Recognition of a DUF3227 protein by a nanobody

The target is a DUF3227 domain-containing protein from Candidatus Bathyarchaeota archaeon, possibly a single domain of it: MNFIPVKEEEKAVILDKLRETFREVIASSMGSSVCEVVDFYFRMNLGKEPYEALWDNPPAFFDILQRVFGSGTEIFVRLLVDGINRKYGLRYDAEVFMKLMGDKNEESKTRFREILRRIFGSRNLEVK

The starting binder is a 112-residue nanobody (VHH): EVQLVESGGGLVQAGGSLRLSCVASGINSNIYLMAWYRQPPGNERDWVATILRRGNAYADSVKGRFTVSRDNAKNTLYLQMNSLEPEDTATYYCWDIANRIWGQGTLVTVSS

Structure prediction before any mutation:
């Protein structure tokens, strides 16, 4: 099965919109400086921002979240998916995101990137 | 049906200390994503602190003076407030992030 790779320009747009959504969810639910704590742990452990880590290696993203939130990690992912759904008028199931993040194979990573592309890619939405 | 009950508020002089408690009860009382907010008189509700597994987070205005902690055996979240200032006067609420439930609040008044 061949998956179309995401162009650098489209990836940059996707990550920027994901960053915005991630920060909105954290700020509204937990307070804005929780973003700094999360950013710190991702930088210290992976040398990346959370959104880059999610794109590059979803299982590693999940592992870092567990260090920050512990047993609350699955709840945080549910809140993120809820935020995405509300912002973009979508109905993704948080269980789908959880499963794709947990799988360590290339097909799950490619499938997850395709979902992000559909949500945040330029051909699905015009942002004004 | 999670219930949150705050206590420990009261009148205290500037420079003083108080410890607030938030007791969580009901099903799923072991949820760990919880925060403290406060509402100064005539103002909107402001975030104060969030308890995390690692690296608890604080608003800039309380950093170094307030400490959040948890006692899992008692299912209780604490807010230790030191070096209180009149600007800390507010009703303090705990917030269960997962269940989106507020407590009833406890009033803290800091006199100059």
């Amino acid at each position: 099965m061949n998956f179309i790779p995401v162009k650098e320009e489209e990836k940059a747009v996707i990550l920027d919109k994901l960053r915005e959504t991630f920060r909105e969810v954290i700020a509204s639910s937990m307070g804005s400086s929780v973003c700094e704590v999360v950013d710190f742990y991702f930088r210290m452990n992976l040398g990346k921002e959370p959104y880059e880590a999610l794109w590059d290696n979803p299982p590693a993203f999940f592992d870092i979240l567990q260090r920050v939130f512990g047993s609350g990690t699955e709840i945080f992912v549910r809140l993120l998916v809820d935020g995405i759904n509300r912002k973009y008028g979508l109905r993704y199931d948080a269980e789908v995101f959880m499963k794709l993040m947990g799988d360590k194979n290339e097909e799950s990573k490619t499938r997850f990137r395709e979902i992000l592309r559909r949500i945040f890619g330029s051909r699905n939405l015009e942002v004004k | 049906e999670v219930q949150l009950v705050e206590s420990g508020g009261g009148l205290v002089q500037a420079g003083g200390s108080l410890r607030l408690s938030c007791v969580a009860s009901g099903i799923n009382s072991n949820i760990y994503l919880m925060a403290w907010y406060r509402q100064p008189p005539g103002n909107e509700r402001d975030w104060v602190a969030t308890i995390l597994r690692r690296g608890n987070a604080y608003a800039d205005s309380v950093k170094g003076r307030f400490t959040v902690s948890r006692d899992n055996a008692k299912n209780t979240l604490y807010l230790q407030m030191n070096s209180l200032e009149p600007e800390d006067t507010a009703t303090y609420y705990c917030w269960d992030i997962a269940n989106r439930i507020w407590g009833q609040g406890t009033l803290v008044t800091v006199s100059s």

The site comprises target helices and loops running from Ser28 to Tyr41 and from Gln66 to Asp82. The nanobody's CDR1 loop lies against target Ser71, Gly72 and Ile75, while CDR2 covers a hydrophobic patch of Val34, Val37, Val68 and Phe69. CDR3 reaches target Ser29, Met30 and Ile75, and the binder's framework Trp47 hydrogen-bonds to the Met30 backbone. Numbering is sequential along each chain and follows no antibody scheme.

All structures and binding effects described here are computed predictions, with no laboratory measurement behind them. Each mutant is made from, and compared with, the best nanobody so far, called the reference.

1. L33S/L52F/R54H/A98T makes predicted binding much weaker. In the reference, CDR1 Leu33 rests against target Met30, Phe69, Gly72 and Ile75, and CDR2 Leu52 covers the hydrophobic patch. Binder Arg54 skims that patch's edge, and Ala98 in CDR3 meets target Ile75. Serine plausibly gives up useful nonpolar packing, but the mutant has no reliable placement and no single mutation can be blamed.

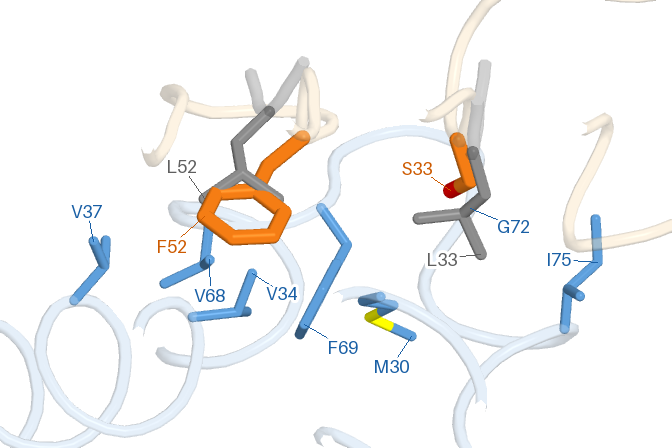
L52F and L33S overlaid on the reference pose near target Met30, Val34 and Phe69, with old side chains gray, new ones orange and target residues blue. Each close-up shows one of several predicted models, with close polar atoms joined by dashes; the text goes by what most predictions agree on, which may be fewer bonds.

2. With Y32P, predicted affinity falls. The CDR1 tyrosine lies against target Ser71. Proline removes the aromatic ring and restricts the loop backbone. Either change could matter, but the modelled complex is too uncertain to distinguish them.

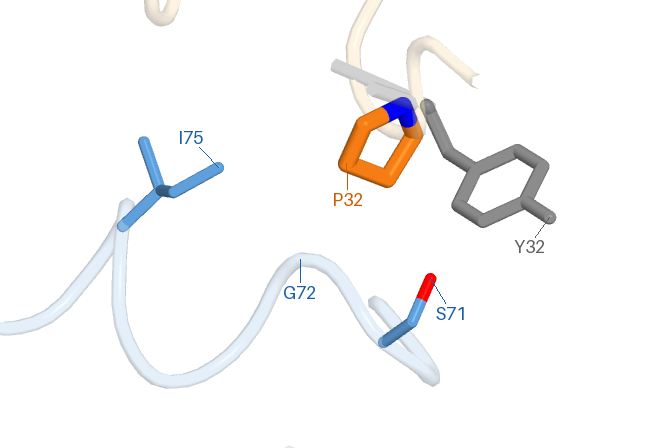
Y32P beside target Ser71, Gly72 and Ile75.

3. L52M ranks lower than the reference. Methionine is nonpolar like leucine, but longer and more flexible, so it may cost more to immobilize against target Val34, Val37, Val68 and Phe69. Its own contacts cannot be assigned with confidence.

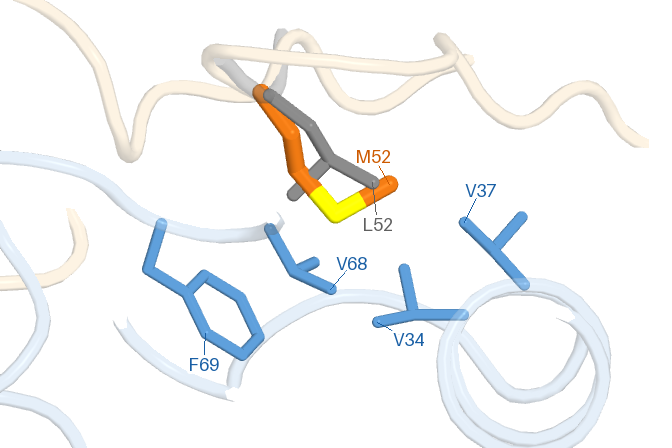
L52M at target Val34, Val37, Val68 and Phe69.

4. A98I causes a steep fall in predicted affinity. The alanine methyl group already reaches target Ile75, and the isoleucine mutant yields no dependable arrangement. A larger, branched side chain probably lacks room, even beside a hydrophobic partner.

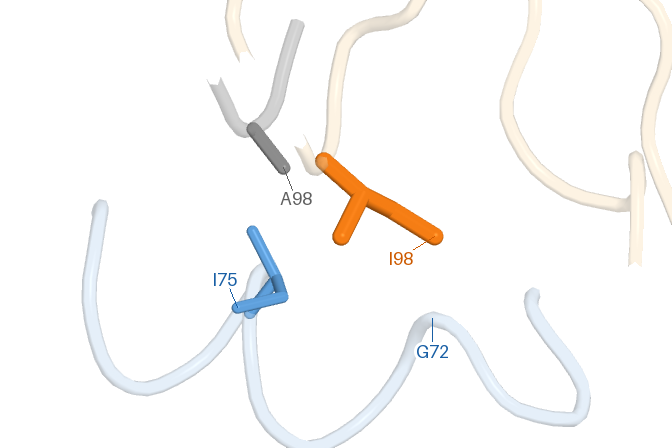
A98I near target Gly72 and Ile75.

5. For L33Y, predicted binding is far weaker. The leucine sits between the two stretches of the site, touching target Met30 in one and Phe69, Gly72 and Ile75 in the other. A rigid ring with a polar tip may fit this junction poorly, although the resulting geometry is unresolved.

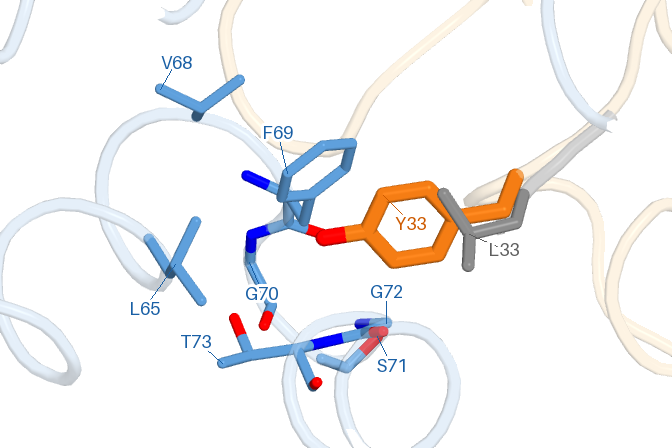
L33Y superimposed on the reference pose, among target Val68, Phe69, Gly72 and Thr73.

6. R100Y ranks lower. This CDR3 arginine only grazes target Leu79 and Asp82, and the mutant cannot be placed reliably. Losing a positive charge near the aspartate is a possible cause, but such marginal contacts explain little.

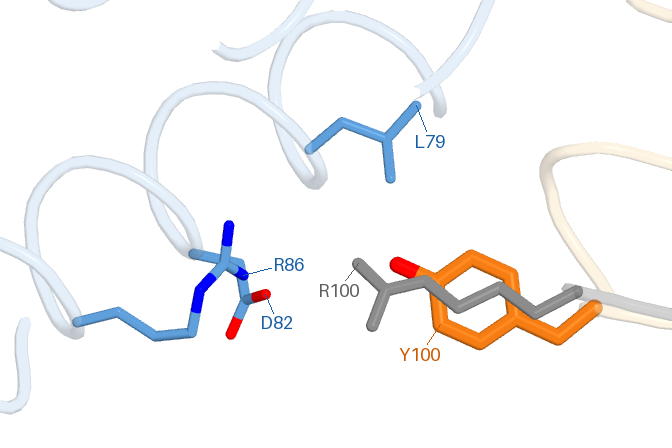
R100Y with target Leu79, Asp82 and Arg86.

7. With Y32P/L52M/R54G/N56M, predicted affinity rises, and this mutant replaces the starting design as the reference. Binder Pro32 extends the contact at target Ser71 to Gly72 and Ile75, while Met52 covers the same patch as leucine did. Where arginine made only glancing contact, Gly54 uses its backbone to hydrogen-bond with target Tyr41 and the Val68 backbone. Binder Met56 brushes target Val37, whereas asparagine had no steady partner, and Leu33 loses target Met30. Since Y32P and L52M each rank lower alone, either their effects depend on context or the other mutations outweigh them. Glycine may let CDR2 settle closer, but this mutant does not isolate its contribution.

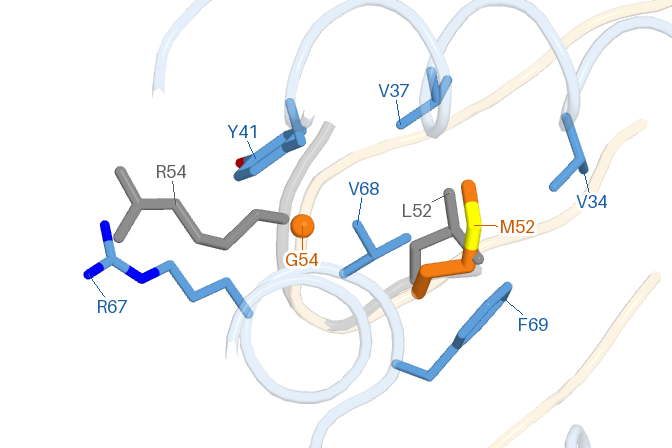
L52M and R54G against target Val37, Tyr41, Val68 and Phe69.

8. R100K gives stronger predicted binding and is carried forward. Lysine, like the arginine it replaces, makes only faint contact with target Leu79, so the contacts do not explain the gain. Unlike tyrosine, it preserves the positive charge, which may suit this edge of the site.

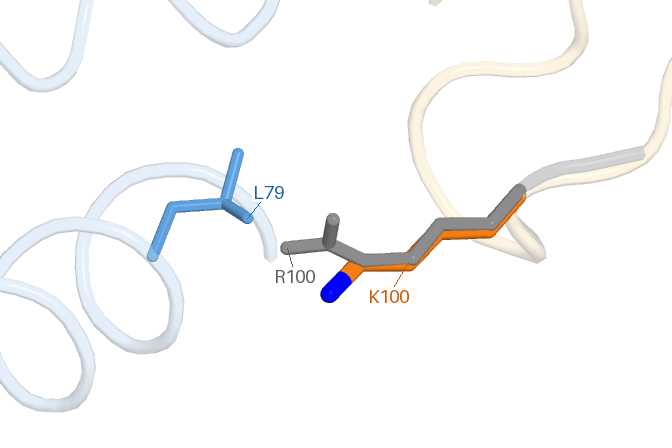
R100K next to target Leu79.

9. L33Y/Y58F/I97L/A98I ranks far lower. In the reference, CDR2 Tyr58 hydrogen-bonds to target Ser33 through its backbone, which phenylalanine could also do, and CDR3 Ile97 leans on target Met30. The mutant has no trustworthy pose. L33Y and A98I, each costly alone in the starting design, may account for the loss, leaving the two conservative mutations unjudged.

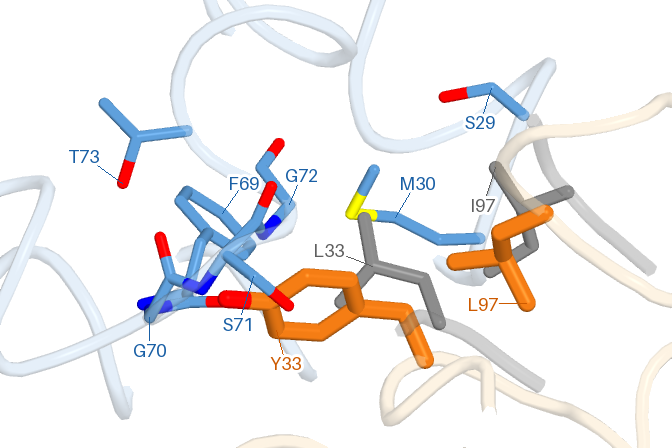
L33Y and I97L laid onto the reference pose near target Ser29, Met30, Phe69 and Gly72.

10. T50V sharply weakens predicted binding. The CDR2 threonine hydrogen-bonds to the backbone of target Met30 and nestles against Met30 and Val34. Valine has nearly the same shape but carries a methyl in place of the hydroxyl. Although the new complex is uncertain, the comparison suggests that the target backbone needs a polar partner here.

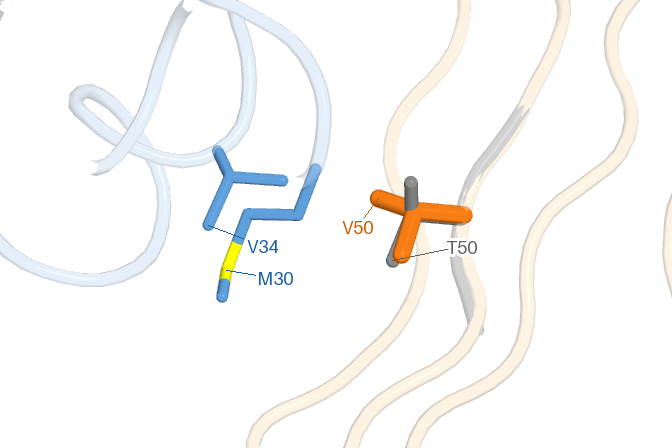
T50V overlaid on the reference pose beside target Met30 and Val34.

11. For M52W/G54M/A57D/A98L, predicted affinity falls a long way. Every mutation adds bulk at a contact: tryptophan over the hydrophobic patch, methionine where the binder backbone meets target Tyr41 and Val68, and leucine at target Ile75. Aspartate also brings charge to where binder Ala57 touches target Ser33 and Val34. Crowding is plausible, but no credible pose emerges and the effects cannot be separated.

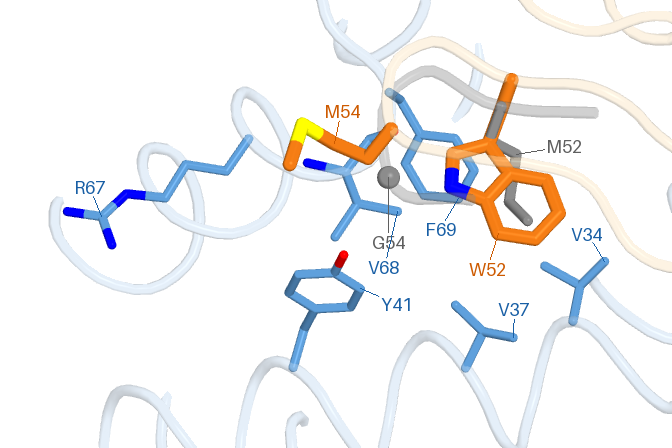
M52W and G54M with target Val34, Tyr41, Val68 and Phe69.

12. P32D/M52F/R53G/A98G ranks lower. Binder Asp32 hydrogen-bonds to target Ser71 but gives up proline's packing, while Phe52 retains the hydrophobic patch. In CDR2, Gly53 loses arginine's backbone hydrogen bond to target Val68 and its close contact with Gly70. Binder Gly98 scarcely reaches target Ile75, and Leu33 exchanges target Gly72 for Ile75. The losses at positions 32 and 53 are likely contributors, though neither is tested alone.

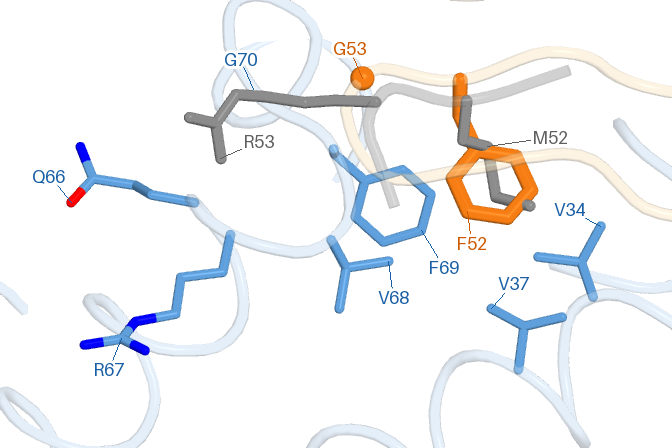
M52F and R53G near target Val37, Val68, Phe69 and Gly70.

13. With M52Y, predicted binding is much weaker. Methionine's contacts with target Val34, Val37, Val68 and Phe69 give way to an ill-defined complex. Phenylalanine keeps those contacts in mutant 12, so ring size alone seems an incomplete explanation. Burying tyrosine's hydroxyl among nonpolar groups may add a penalty, though the two mutants also differ elsewhere.

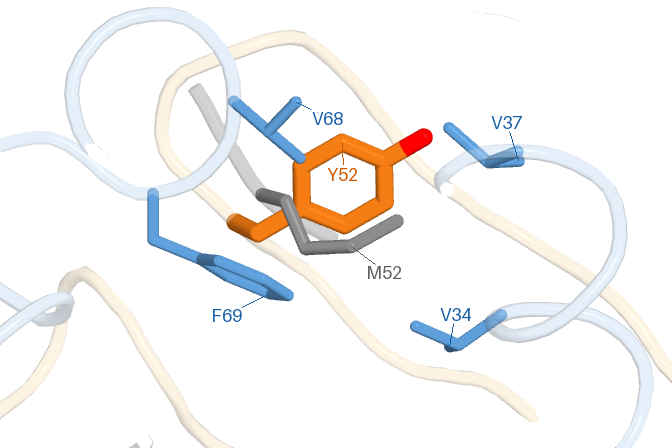
M52Y facing target Val34, Val37, Val68 and Phe69.

14. A98G raises predicted affinity, giving a new reference. Removing the methyl group leaves position 98 hardly touching target Ile75, but binder Leu33 now packs against that residue while keeping target Gly72. The smaller residue may allow the neighbouring surfaces to close up. This reading fits the lower ranks with isoleucine and, in combinations, threonine or leucine, and suggests that mutant 12 suffers from its other mutations.

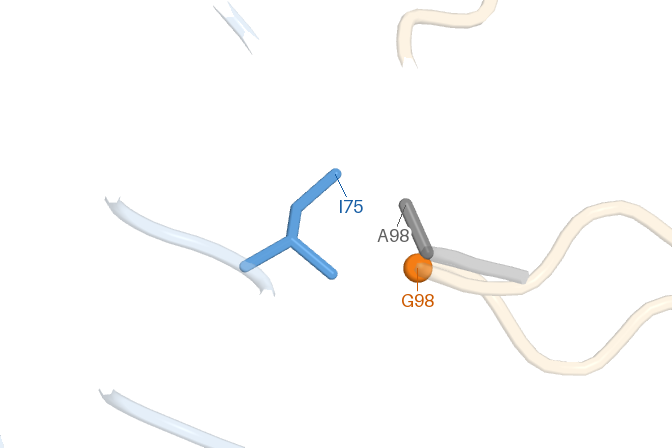
A98G beside target Ile75.

15. G54R, which restores the starting residue, ranks far lower. Arginine lies against target Tyr41 and Arg67 and keeps the backbone hydrogen bond to Val68, but the bond to Tyr41 disappears. Added side-chain contact apparently cannot replace the backbone fit that glycine allows, and charge repulsion from target Arg67 may contribute. This supports a role for R54G in mutant 7.

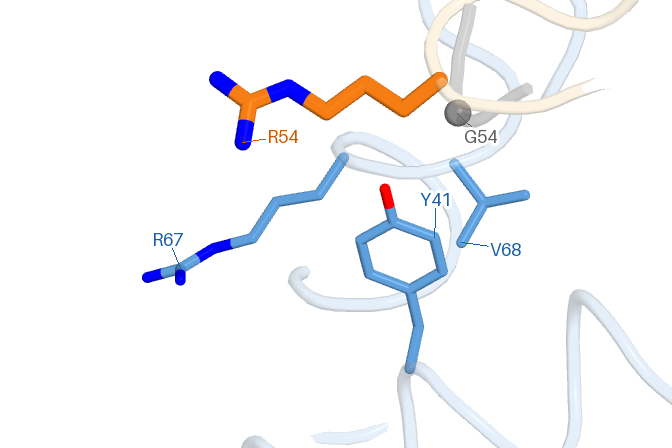
G54R among target Tyr41, Arg67 and Val68.

16. With P32T, predicted affinity falls steeply. Threonine forms a hydrogen bond to target Ser71 in place of proline's packing across Ser71, Gly72 and Ile75. Neighbouring binder Leu33 also loses target Gly72 and Ile75. As with aspartate, a new polar contact accompanies a loss of packing, suggesting that in this background proline holds CDR1 in a shape that serves both positions.

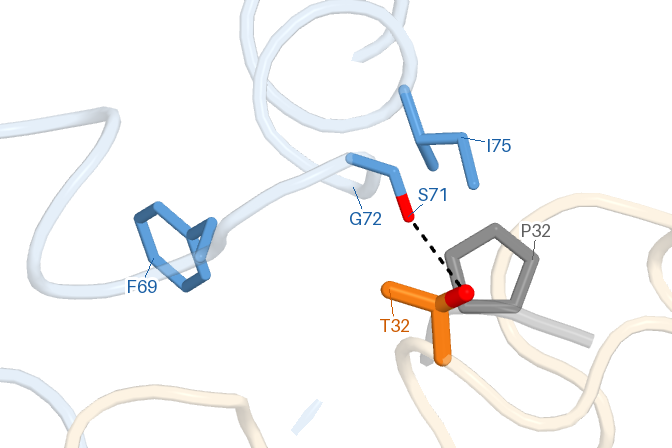
P32T near target Phe69, Ser71, Gly72 and Ile75.

The best design overall is mutant 14, which carries Y32P/L52M/R54G/N56M/A98G/R100K. It ranks far higher than the starting nanobody, and its interface is predicted with confidence.

Its sequence is: EVQLVESGGGLVQAGGSLRLSCVASGINSNIPLMAWYRQPPGNERDWVATIMRGGMAYADSVKGRFTVSRDNAKNTLYLQMNSLEPEDTATYYCWDIGNKIWGQGTLVTVSS

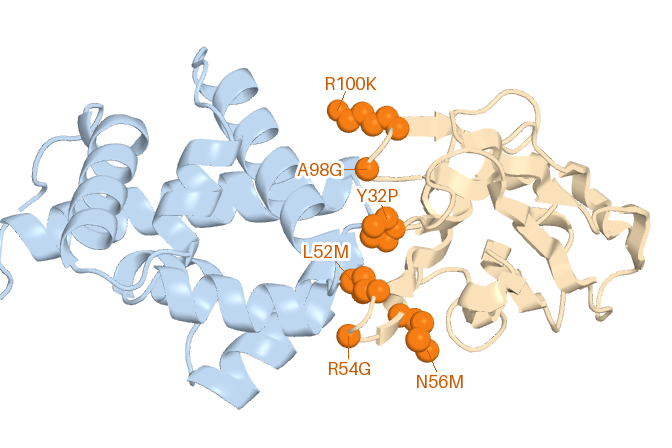
The final complex, with the target pale blue, the binder pale orange and side chains that differ from the start as orange spheres.

The predictions favor a binder that combines compact nonpolar packing with hydrogen bonds to the target backbone. In CDR1, Pro32 and Leu33 cover target Phe69, Ser71, Gly72 and Ile75, while in CDR2, Met52 spans Val34, Val37, Val68 and Phe69. Pro32 and Met52 are favored in the company of Gly54 and Met56, and neither helps the starting design alone.

Binder Trp47 and Thr50 hydrogen-bond to the backbone of target Met30, with Ile97 packing alongside. The backbones of binder Arg53, Gly54 and Tyr58 supply further bonds to target Val68, Tyr41 and Ser33. Single mutations support threonine at position 50, glycine at 54 and 98, and lysine at the peripheral position 100.

The predictions disfavor tyrosine at binder positions 33, 52 and 100, bulk at 54 or 98, removal of the hydroxyl at 50, and trading the packing of Pro32 for a polar contact. At the closest approaches to this target, leaving room for the backbone and neighbouring residues appears more useful than adding a larger side chain.